The target is a protein containing an RNA polymerase sigma factor 70 region 4 type 2 domain, and the binder is a nanobody (VHH). The site is a largely helical surface, drawn mainly from the C-terminal part of the target, that mixes acidic and hydrophobic side chains. All structures and effects described here are computed predictions of the interface, not measurements.

Target sequence: MKRKSTAKAILSNLHVLRERRYVGDLGASDTLIDFERALALAKLTKRQSEAIRLHYYDGYKQAKVAEIMKIAQQNVGALLERATDEIDEVYEMWAWLDGELTPADFVDEIETEENLCA

Starting nanobody: QVQLVESGGGLVQAGGSLRLSCAASGRTSGIKFTGWFRQAPGKERDIVAAISARHGTEYYADSVKGRFTISRDNAKNTVYLQMNSLKPEDTAVYYCNAYYYNAGTGTNENSWGQGTQVTVSS

Predicted starting complex, target first:
């Protein structure tokens, strides 16, 4: 239930999304445009950006990323987790600003509990 | 839980300035976003400006860009809205909202302040 990552979902399907964009899928294009904007706003460190590029864009497994970056493999996992958290926070802020994560009107939601705990 | 108290509202002439404060207390370490919303009579509550805790990223509604500035004082757990060049259409009740992670429930939650009235006369 928790830990749904928009960033991981997009990055894990990056190849498919890029192929769909190439053949004219406007939904895939919009998804990638939004992701590029979120990535820019995430303010990733240089090391976070490099780990994302090597693992998700270039396709190296984390062990190989660790060799390339000359760091321990557990540190690659940490860099990737932190990077995706930063990107996810941008998507979360957009949803909050758009009203998706705030009540549209204040009502006593406790009185209708089965519909409010989604 | 996070509690918010707004202050700084009042009556001001068009072209004037006000500074709103939103003081947070309670378990404030989990706050992700703090923002100002406003509601004029007969209208829905709308976003005005917001700031992220992690990087201080600022957002402004188009209607207030260049006139309003949001800022944060981490030592005081307080977010400010500096409102300059006020117009009659800025008249509204201004509410502070904090979006935060509640470690006790494991969920993200909102907290609203009580609201502070801003009235801009011609």
């Amino acid at each position: 239930m928790k830990r749904k990552s928009t960033a991981k979902a997009i990055l894990s399907n990056l190849h498919v999304l890029r192929e769909r964009r190439y053949v004219g899928d406007l939904g895939a294009s919009d998804t990638l445009i939004d992701f590029e904007r979120a990535l820019a706003l995430a303010k990733l460190t240089k090391r976070q950006s490099e780990a994302i590029r090597l693992h998700y864009y270039d396709g190296y497994k984390q062990a190989k990323v660790a060799e390339i970056m000359k760091i321990a493999q557990q540190n690659v996992g940490a860099l990737l987790e932190r990077a995706t958290d930063e990107i996810d926070e941008v998507y979360e802020m957009w949803a909050w600003l758009d009203g998706e994560l705030t009540p549209a009107d204040f009502v006593d939601e406790i009185e209708t509990e089965e519909n409010l705990c989604a | 839980q996070v509690q918010l108290v707004e202050s700084g509202g009042g009556l001001v002439q068009a072209g004037g300035s006000l500074r709103l404060s939103c003081a947070a207390s309670g378990r404030t370490s989990g706050i992700k976003f703090t923002g100002w919303f406003r509601q004029a009579p007969g209208k829905e509550r709308d976003i005005v400006a917001a700031i992220s805790a992690r990087h201080g990223t600022e957002y402004y509604a188009d209607s207030v860009k260049g006139r309003f500035t949001i800022s944060r004082d981490n030592a005081k757990n307080t977010v400010y809205l500096q409102m300059n060049s006020l117009k009659p259409e800025d008249t509204a009740v201004y509410y502070c909202n904090a979006y935060y992670y509640n470690a006790g429930t494991g969920t993200n939650e909102n907290s609203w302040g009580q609201g502070t009235q801003v009235t801009v006369s011609s």

Residues are numbered sequentially along each chain, not by an antibody scheme. Each step modifies the incumbent, the best design so far, and is compared with it.

## Step 1: H55F/Y99K

With H55F/Y99K, predicted affinity rises, and the variant becomes the incumbent. In CDR2, His55 hydrogen-bonds to and rests against target Glu86, whereas Phe55 lies across target Arg82, Asp85, Glu86 and Glu89. Charged side chains have nonpolar stems, which plausibly make a bed for the ring. In CDR3, Lys99 keeps the contact with target Trp96 but gives up the tyrosine's hydrogen bond to Glu92 and its packing with Glu92 and Leu101. The pose also shifts, bringing binder Phe37 to target Leu101 and binder Asn110 to target Glu100, so neither substitution can be credited alone.

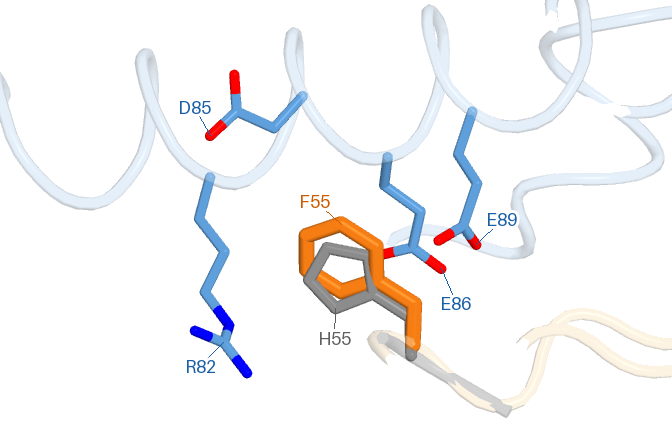
H55F beside target Arg82, Asp85, Glu86 and Glu89, with the old binder laid onto the new pose, the old side chain in gray, the new in orange and target residues in blue. The close-ups each come from a single predicted structure, whose polar contacts are dashed; the discussion ignores those that don't recur across predictions.

## Step 2: F55A

F55A is predicted to bind worse. Alanine only grazes the target where the ring covered Arg82, Asp85, Glu86 and Glu89. Neighboring binder Arg54 trades its salt bridge with target Asp85 for bridges with Glu86 and Glu89 and escapes the like charge of Arg82. These changes apparently do not make up for the lost packing.

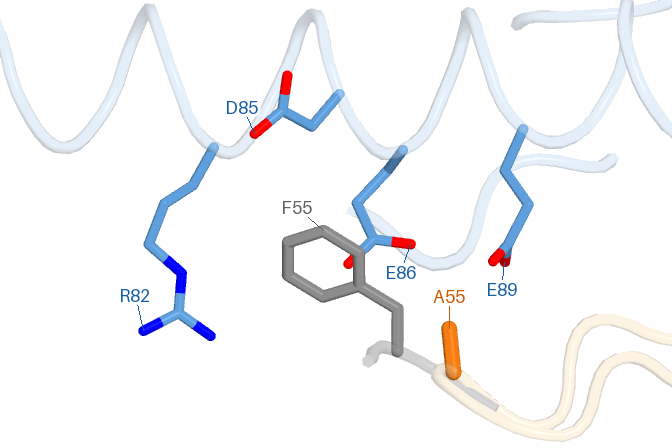
F55A with target Arg82, Asp85, Glu86 and Glu89.

## Step 3: K32Q/F33H/F55A

K32Q/F33H/F55A is a far poorer predicted binder. No reliable pose emerges, so only the former contacts are known. In CDR1, Lys32 forms a salt bridge with target Glu92, and Phe33 sits against target Glu89, Glu92, Met93 and Trp96. F55A alone is less damaging, which suggests that one or both CDR1 substitutions add to the loss.

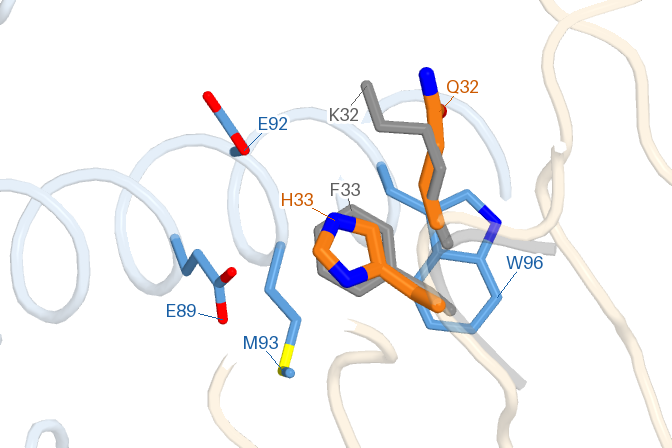
F33H and K32Q with target Glu89, Glu92, Met93 and Trp96.

## Step 4: F33L

Predicted affinity falls sharply with F33L. Leucine still reaches target Met93 and Trp96 but leaves Glu89 and Glu92. Binder Lys99 gains a salt bridge with target Glu92, while binder Phe37 and Asn110 lose contacts with target Glu100. Hydrophobicity alone seems insufficient at position 33, where a flat ring may fit the surface better than a branched chain.

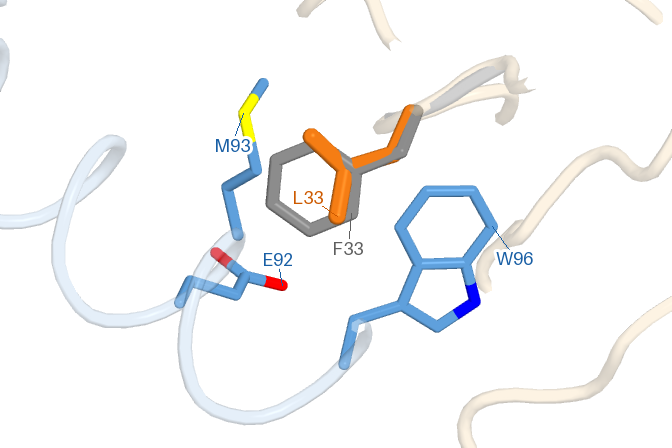
F33L with target Glu92, Met93 and Trp96, the old binder laid onto the new pose.

## Step 5: A50W

A50W is predicted to destabilize the complex. Ala50, in CDR2, contacts target Trp96, and the tryptophan extends this to Met93 and Leu97. The pose shifts, however: binder Phe33 loses target Trp96, and binder Phe37 loses both Trp96 and Leu97. The bulky indole probably makes its contacts by displacing its neighbors from the same hydrophobic patch.

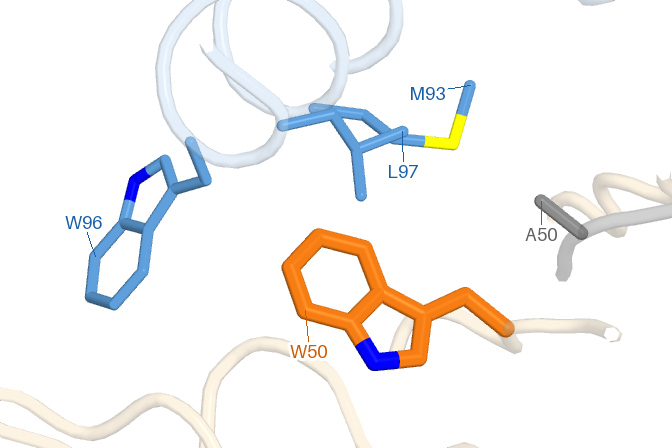
A50W with target Met93, Trp96 and Leu97.

## Step 6: F33A/K99Y

F33A/K99Y is expected to reduce affinity. Of the target residues beneath Phe33, alanine retains only Trp96. The restored Tyr99 contacts target Trp96 as lysine does, without recovering its original hydrogen bond to Glu92. Binder Phe37 also withdraws from target Leu97 and Glu100. The missing ring at position 33 is a likely cause, although this pair does not isolate it.

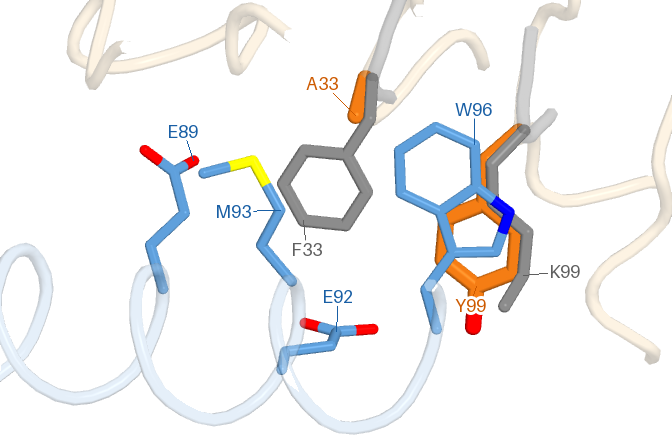
F33A and K99Y with target Glu89, Glu92, Met93 and Trp96.

## Step 7: F55W/T57S/N110K

The F55W/T57S/N110K variant is predicted to bind much worse. Trp55 covers target Arg82, Glu86 and Glu89 and adds a backbone hydrogen bond to Glu89, but misses Asp85. Nearby in CDR2, Ser57 loses the threonine's hydrogen bond to target Glu89 and makes only glancing contact. In CDR3, Lys110 replaces the asparagine's hydrogen bonds to target Trp96 and Glu100 with packing and a salt bridge at Glu100. The loss cannot be assigned to any one substitution.

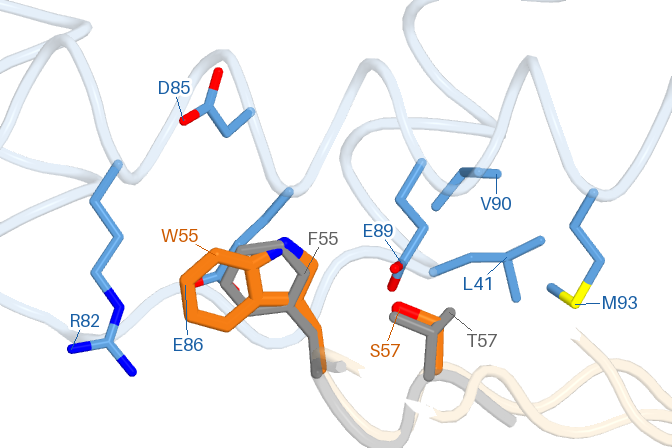
F55W and T57S with target Leu41, Arg82, Asp85, Glu86, Glu89, Val90 and Met93.

## Step 8: F55R/K99L

Predicted affinity falls with F55R/K99L. Arg55 forms a salt bridge with target Glu86 but abandons Arg82, Asp85 and Glu89. Leu99 preserves the contact with target Trp96, while binder Phe37 loses target Glu100 and Leu101. The result is consistent with broad coverage mattering more than charge pairing at position 55, though K99L may contribute.

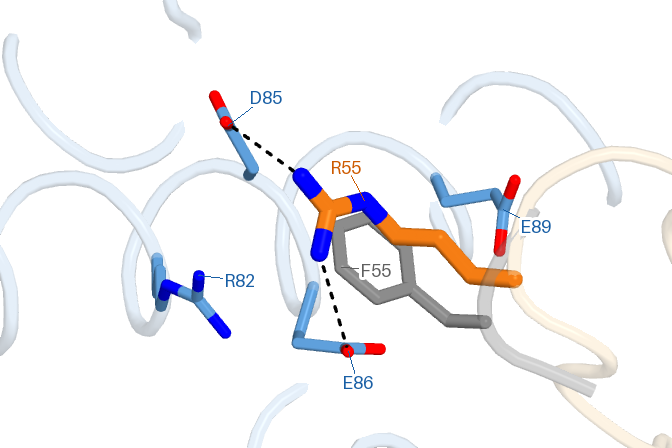
F55R with target Arg82, Asp85, Glu86 and Glu89.

## Step 9: T57I

T57I is predicted to stabilize the complex and is carried forward. The threonine's hydrogen bond to target Glu89 is lost, but isoleucine nestles against target Leu41, Glu86, Glu89 and Val90. Binder Phe55 also gains a backbone hydrogen bond to target Glu89. Isoleucine keeps the β-branched shape of threonine while offering a larger, wholly nonpolar surface, which probably suits Leu41 and Val90 better than a hydroxyl does.

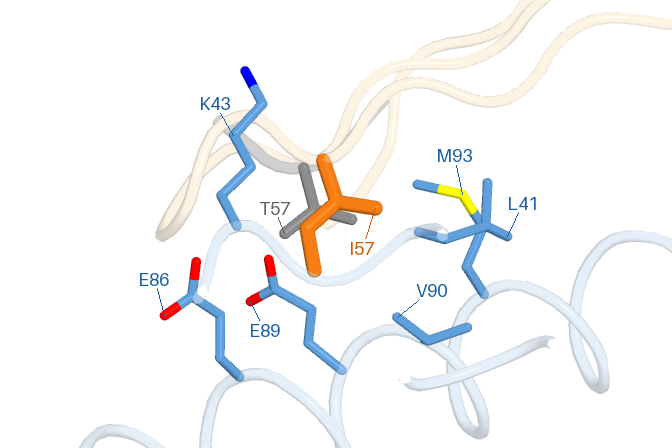
T57I with target Leu41, Lys43, Glu86, Glu89, Val90 and Met93.

## Step 10: F33Y/I57L

Although chemically conservative, F33Y/I57L is expected to reduce affinity greatly. Tyr33 keeps target Glu92, Met93 and Trp96 and adds a hydrogen bond to Glu92, but loses Glu89. Leu57 keeps target Glu86, Glu89 and Val90 but no longer reaches Leu41. Exact shape may matter at either position, yet these modest contact changes do not explain so large a drop.

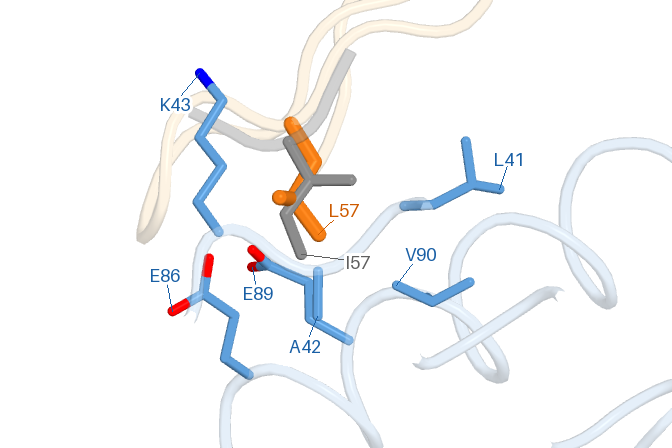
I57L with target Leu41, Ala42, Lys43, Glu86, Glu89 and Val90.

## Step 11: I57K/N97F

I57K/N97F yields a much poorer predicted binder. Lys57 forms a salt bridge with target Glu86 and a hydrogen bond to the backbone of target Ala42, but leaves Leu41, Glu89 and Val90. In CDR3, Phe97 meets target Trp96 as the asparagine does, while binder Phe37 loses that contact. Lost nonpolar packing at position 57 and crowding around Trp96 are both plausible causes.

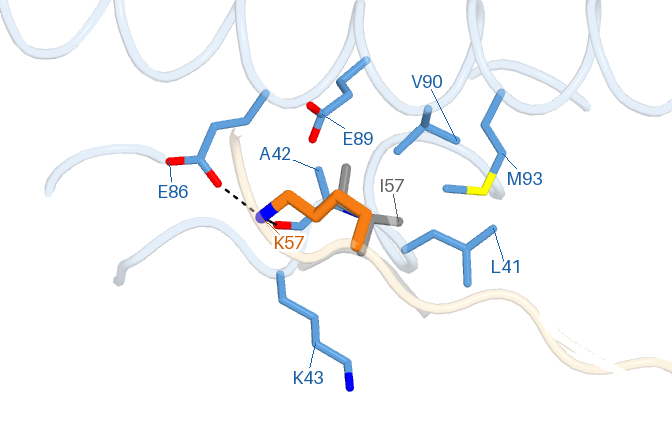
I57K with target Leu41, Ala42, Lys43, Glu86, Glu89, Val90 and Met93.

## Step 12: S52T/N97T/K99R

S52T/N97T/K99R is expected to enhance affinity and becomes the incumbent. In CDR2, Thr52 keeps the serine's hydrogen bond and packing with target Glu89 and also reaches Met93, presumably through its added methyl group. Binder Thr97 and Arg99 contact target Trp96, as their predecessors do. Elsewhere, binder Tyr59 gains target Met93 and framework Trp112 packs with and hydrogen-bonds to target Glu100, while binder Phe37 and Ala50 lose Trp96. The predicted gain belongs to the three substitutions together.

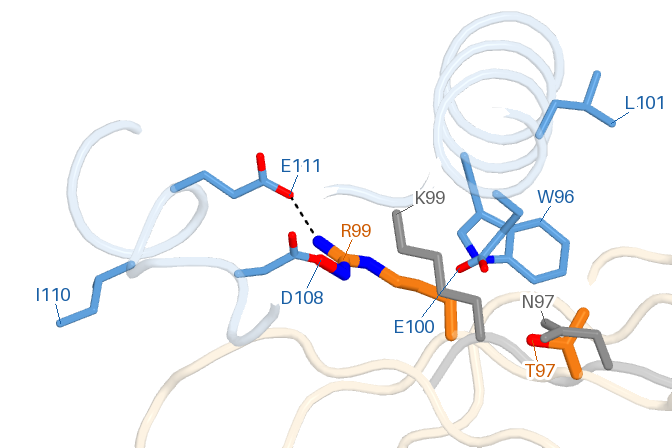
K99R and N97T with target Trp96, Glu100, Leu101, Asp108, Ile110 and Glu111.

## Step 13: F55N

F55N causes a large fall in predicted affinity. Asparagine makes a hydrogen bond to target Glu86 in place of the ring's broad packing and the backbone hydrogen bond to Glu89. Binder Thr52 also loses its hydrogen bond to target Glu89, and binder Arg54 moves from target Asp85 toward Glu86 and Glu89. Phe55 thus appears both to cover the helix and to help position its CDR2 neighbors.

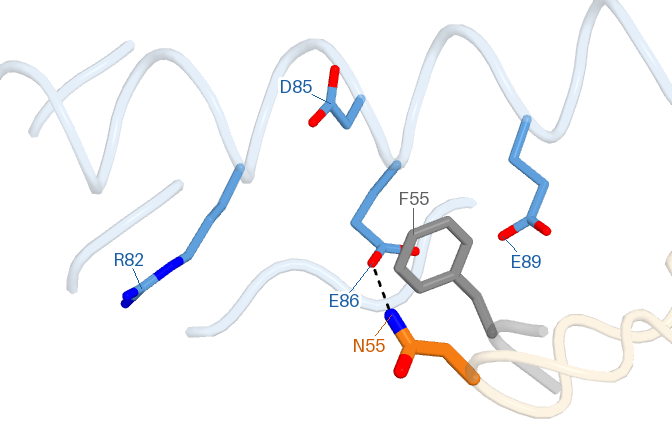
F55N with target Arg82, Asp85, Glu86 and Glu89.

## Step 14: T34L/G35F/T52K

T34L/G35F/T52K is predicted to bind far worse, and its placement on the target is too uncertain to interpret. In the incumbent, CDR1 residues Thr34 and Gly35 only brush target Trp96, while Thr52 engages target Glu89 and Met93. All three replacements are larger and could crowd the interface or disturb the nanobody's own packing, but no contacts are available to test this.

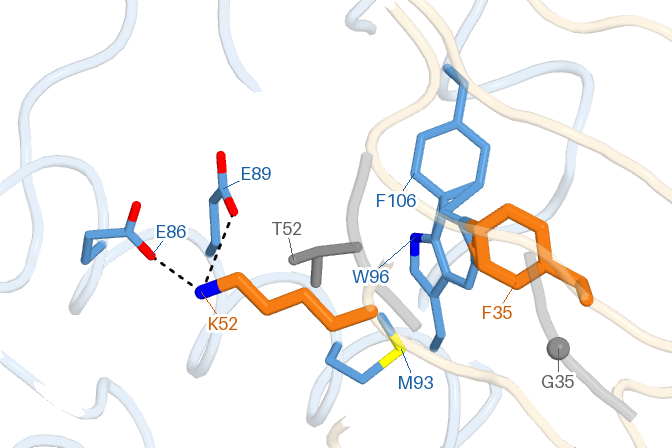
T52K and G35F with target Glu86, Glu89, Met93, Trp96 and Phe106.

## Step 15: F55E/E58F/R99T

Predicted affinity drops steeply with F55E/E58F/R99T, which also lacks a dependable pose. In the incumbent, CDR2 residue Glu58 lies at the fringe of target Leu41, and Arg99 rests on target Trp96. In that arrangement, Glu55 would replace the ring with a negative charge beside target Asp85, Glu86 and Glu89. Repulsion is a reasonable inference, but the other substitutions may share responsibility.

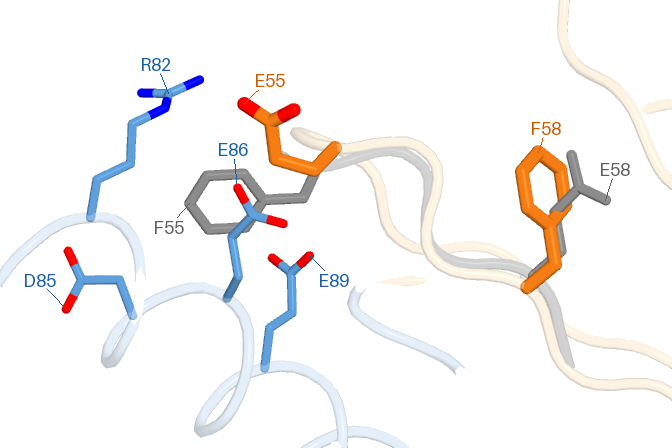
F55E and E58F with target Arg82, Asp85, Glu86 and Glu89, the variant laid onto the earlier design's pose.

## Step 16: F33N

F33N is a poorer predicted binder. The small polar side chain keeps target Trp96 but loses Glu92 and Met93, and the pose shifts. This again points to the value of the ring. The contacts do not explain why the penalty is milder than that of leucine, which retains more packing, albeit in an earlier incumbent.

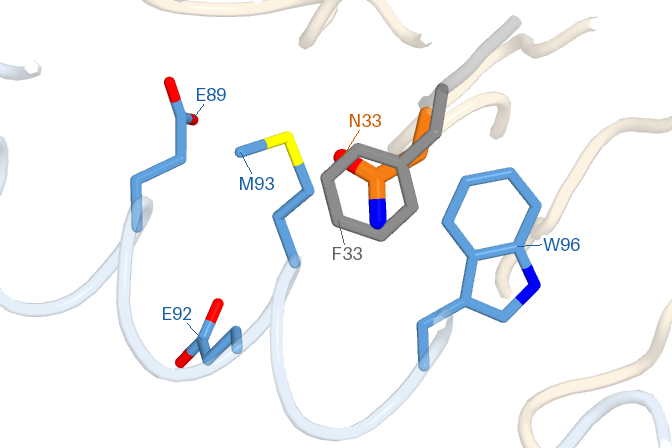
F33N with target Glu89, Glu92, Met93 and Trp96.

## Step 17: F33R/G56Q

F33R/G56Q is predicted to destabilize the complex strongly. Arg33 contacts target Glu92, Met93 and Trp96, as phenylalanine does, and adds a salt bridge with Glu92. In CDR2, Gln56 is as marginal to target Glu89 as the glycine. Binder Tyr59 loses target Trp94, and binder Trp112 loses its hydrogen bond to target Glu100. The local contacts do not account for the outcome; a charge beside nonpolar residues or the loss of glycine's backbone freedom could be involved.

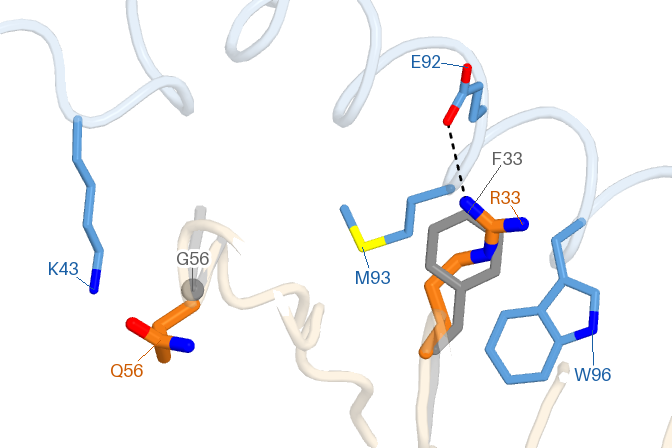
F33R and G56Q with target Lys43, Glu92, Met93 and Trp96, the old binder laid onto the new pose.

## Final design and interface requirements

The best design is the incumbent from step 12, which carries S52T/H55F/T57I/N97T/Y99R relative to the start. It is predicted to bind far better than the starting nanobody, and its interface is modelled with confidence.

Final sequence: QVQLVESGGGLVQAGGSLRLSCAASGRTSGIKFTGWFRQAPGKERDIVAAITARFGIEYYADSVKGRFTISRDNAKNTVYLQMNSLKPEDTAVYYCTARYYNAGTGTNENSWGQGTQVTVSS

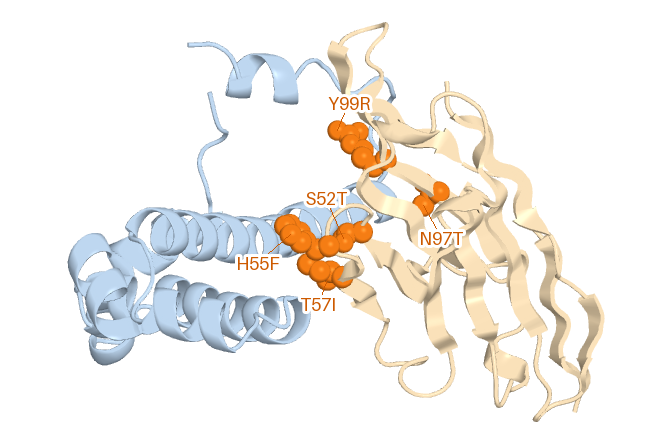
The final complex, with the target in pale blue, the binder in pale orange and side chains that differ from the start as orange spheres.

The predictions favor well-fitted nonpolar packing, even on the acidic parts of this target. The clearest preferences in the binder are phenylalanine at 33, against target Glu92, Met93 and Trp96; phenylalanine at 55, across target Arg82, Asp85, Glu86 and Glu89; and isoleucine at 57, reaching target Leu41 and Val90. Position 50 favors small alanine over tryptophan, probably leaving room for binder Phe37, Ile47 and Tyr59 to gather around target Leu97.

Polar contacts complement this packing in the final model: binder Thr52 pairs with target Glu89, Arg54 with target Asp85, and Arg45, Asn110 and Trp112 with target Glu100. Threonine at 52 and 97 and arginine at 99 are favored as a set, the latter two lying against target Trp96.

The predictions disfavor shrinking or replacing either phenylalanine and adding bulk near target Trp96. They also give no support to exchanging a well-packed side chain for a salt bridge, since every variant that does so at binder position 33, 55 or 57, each alongside another substitution, is predicted to bind worse.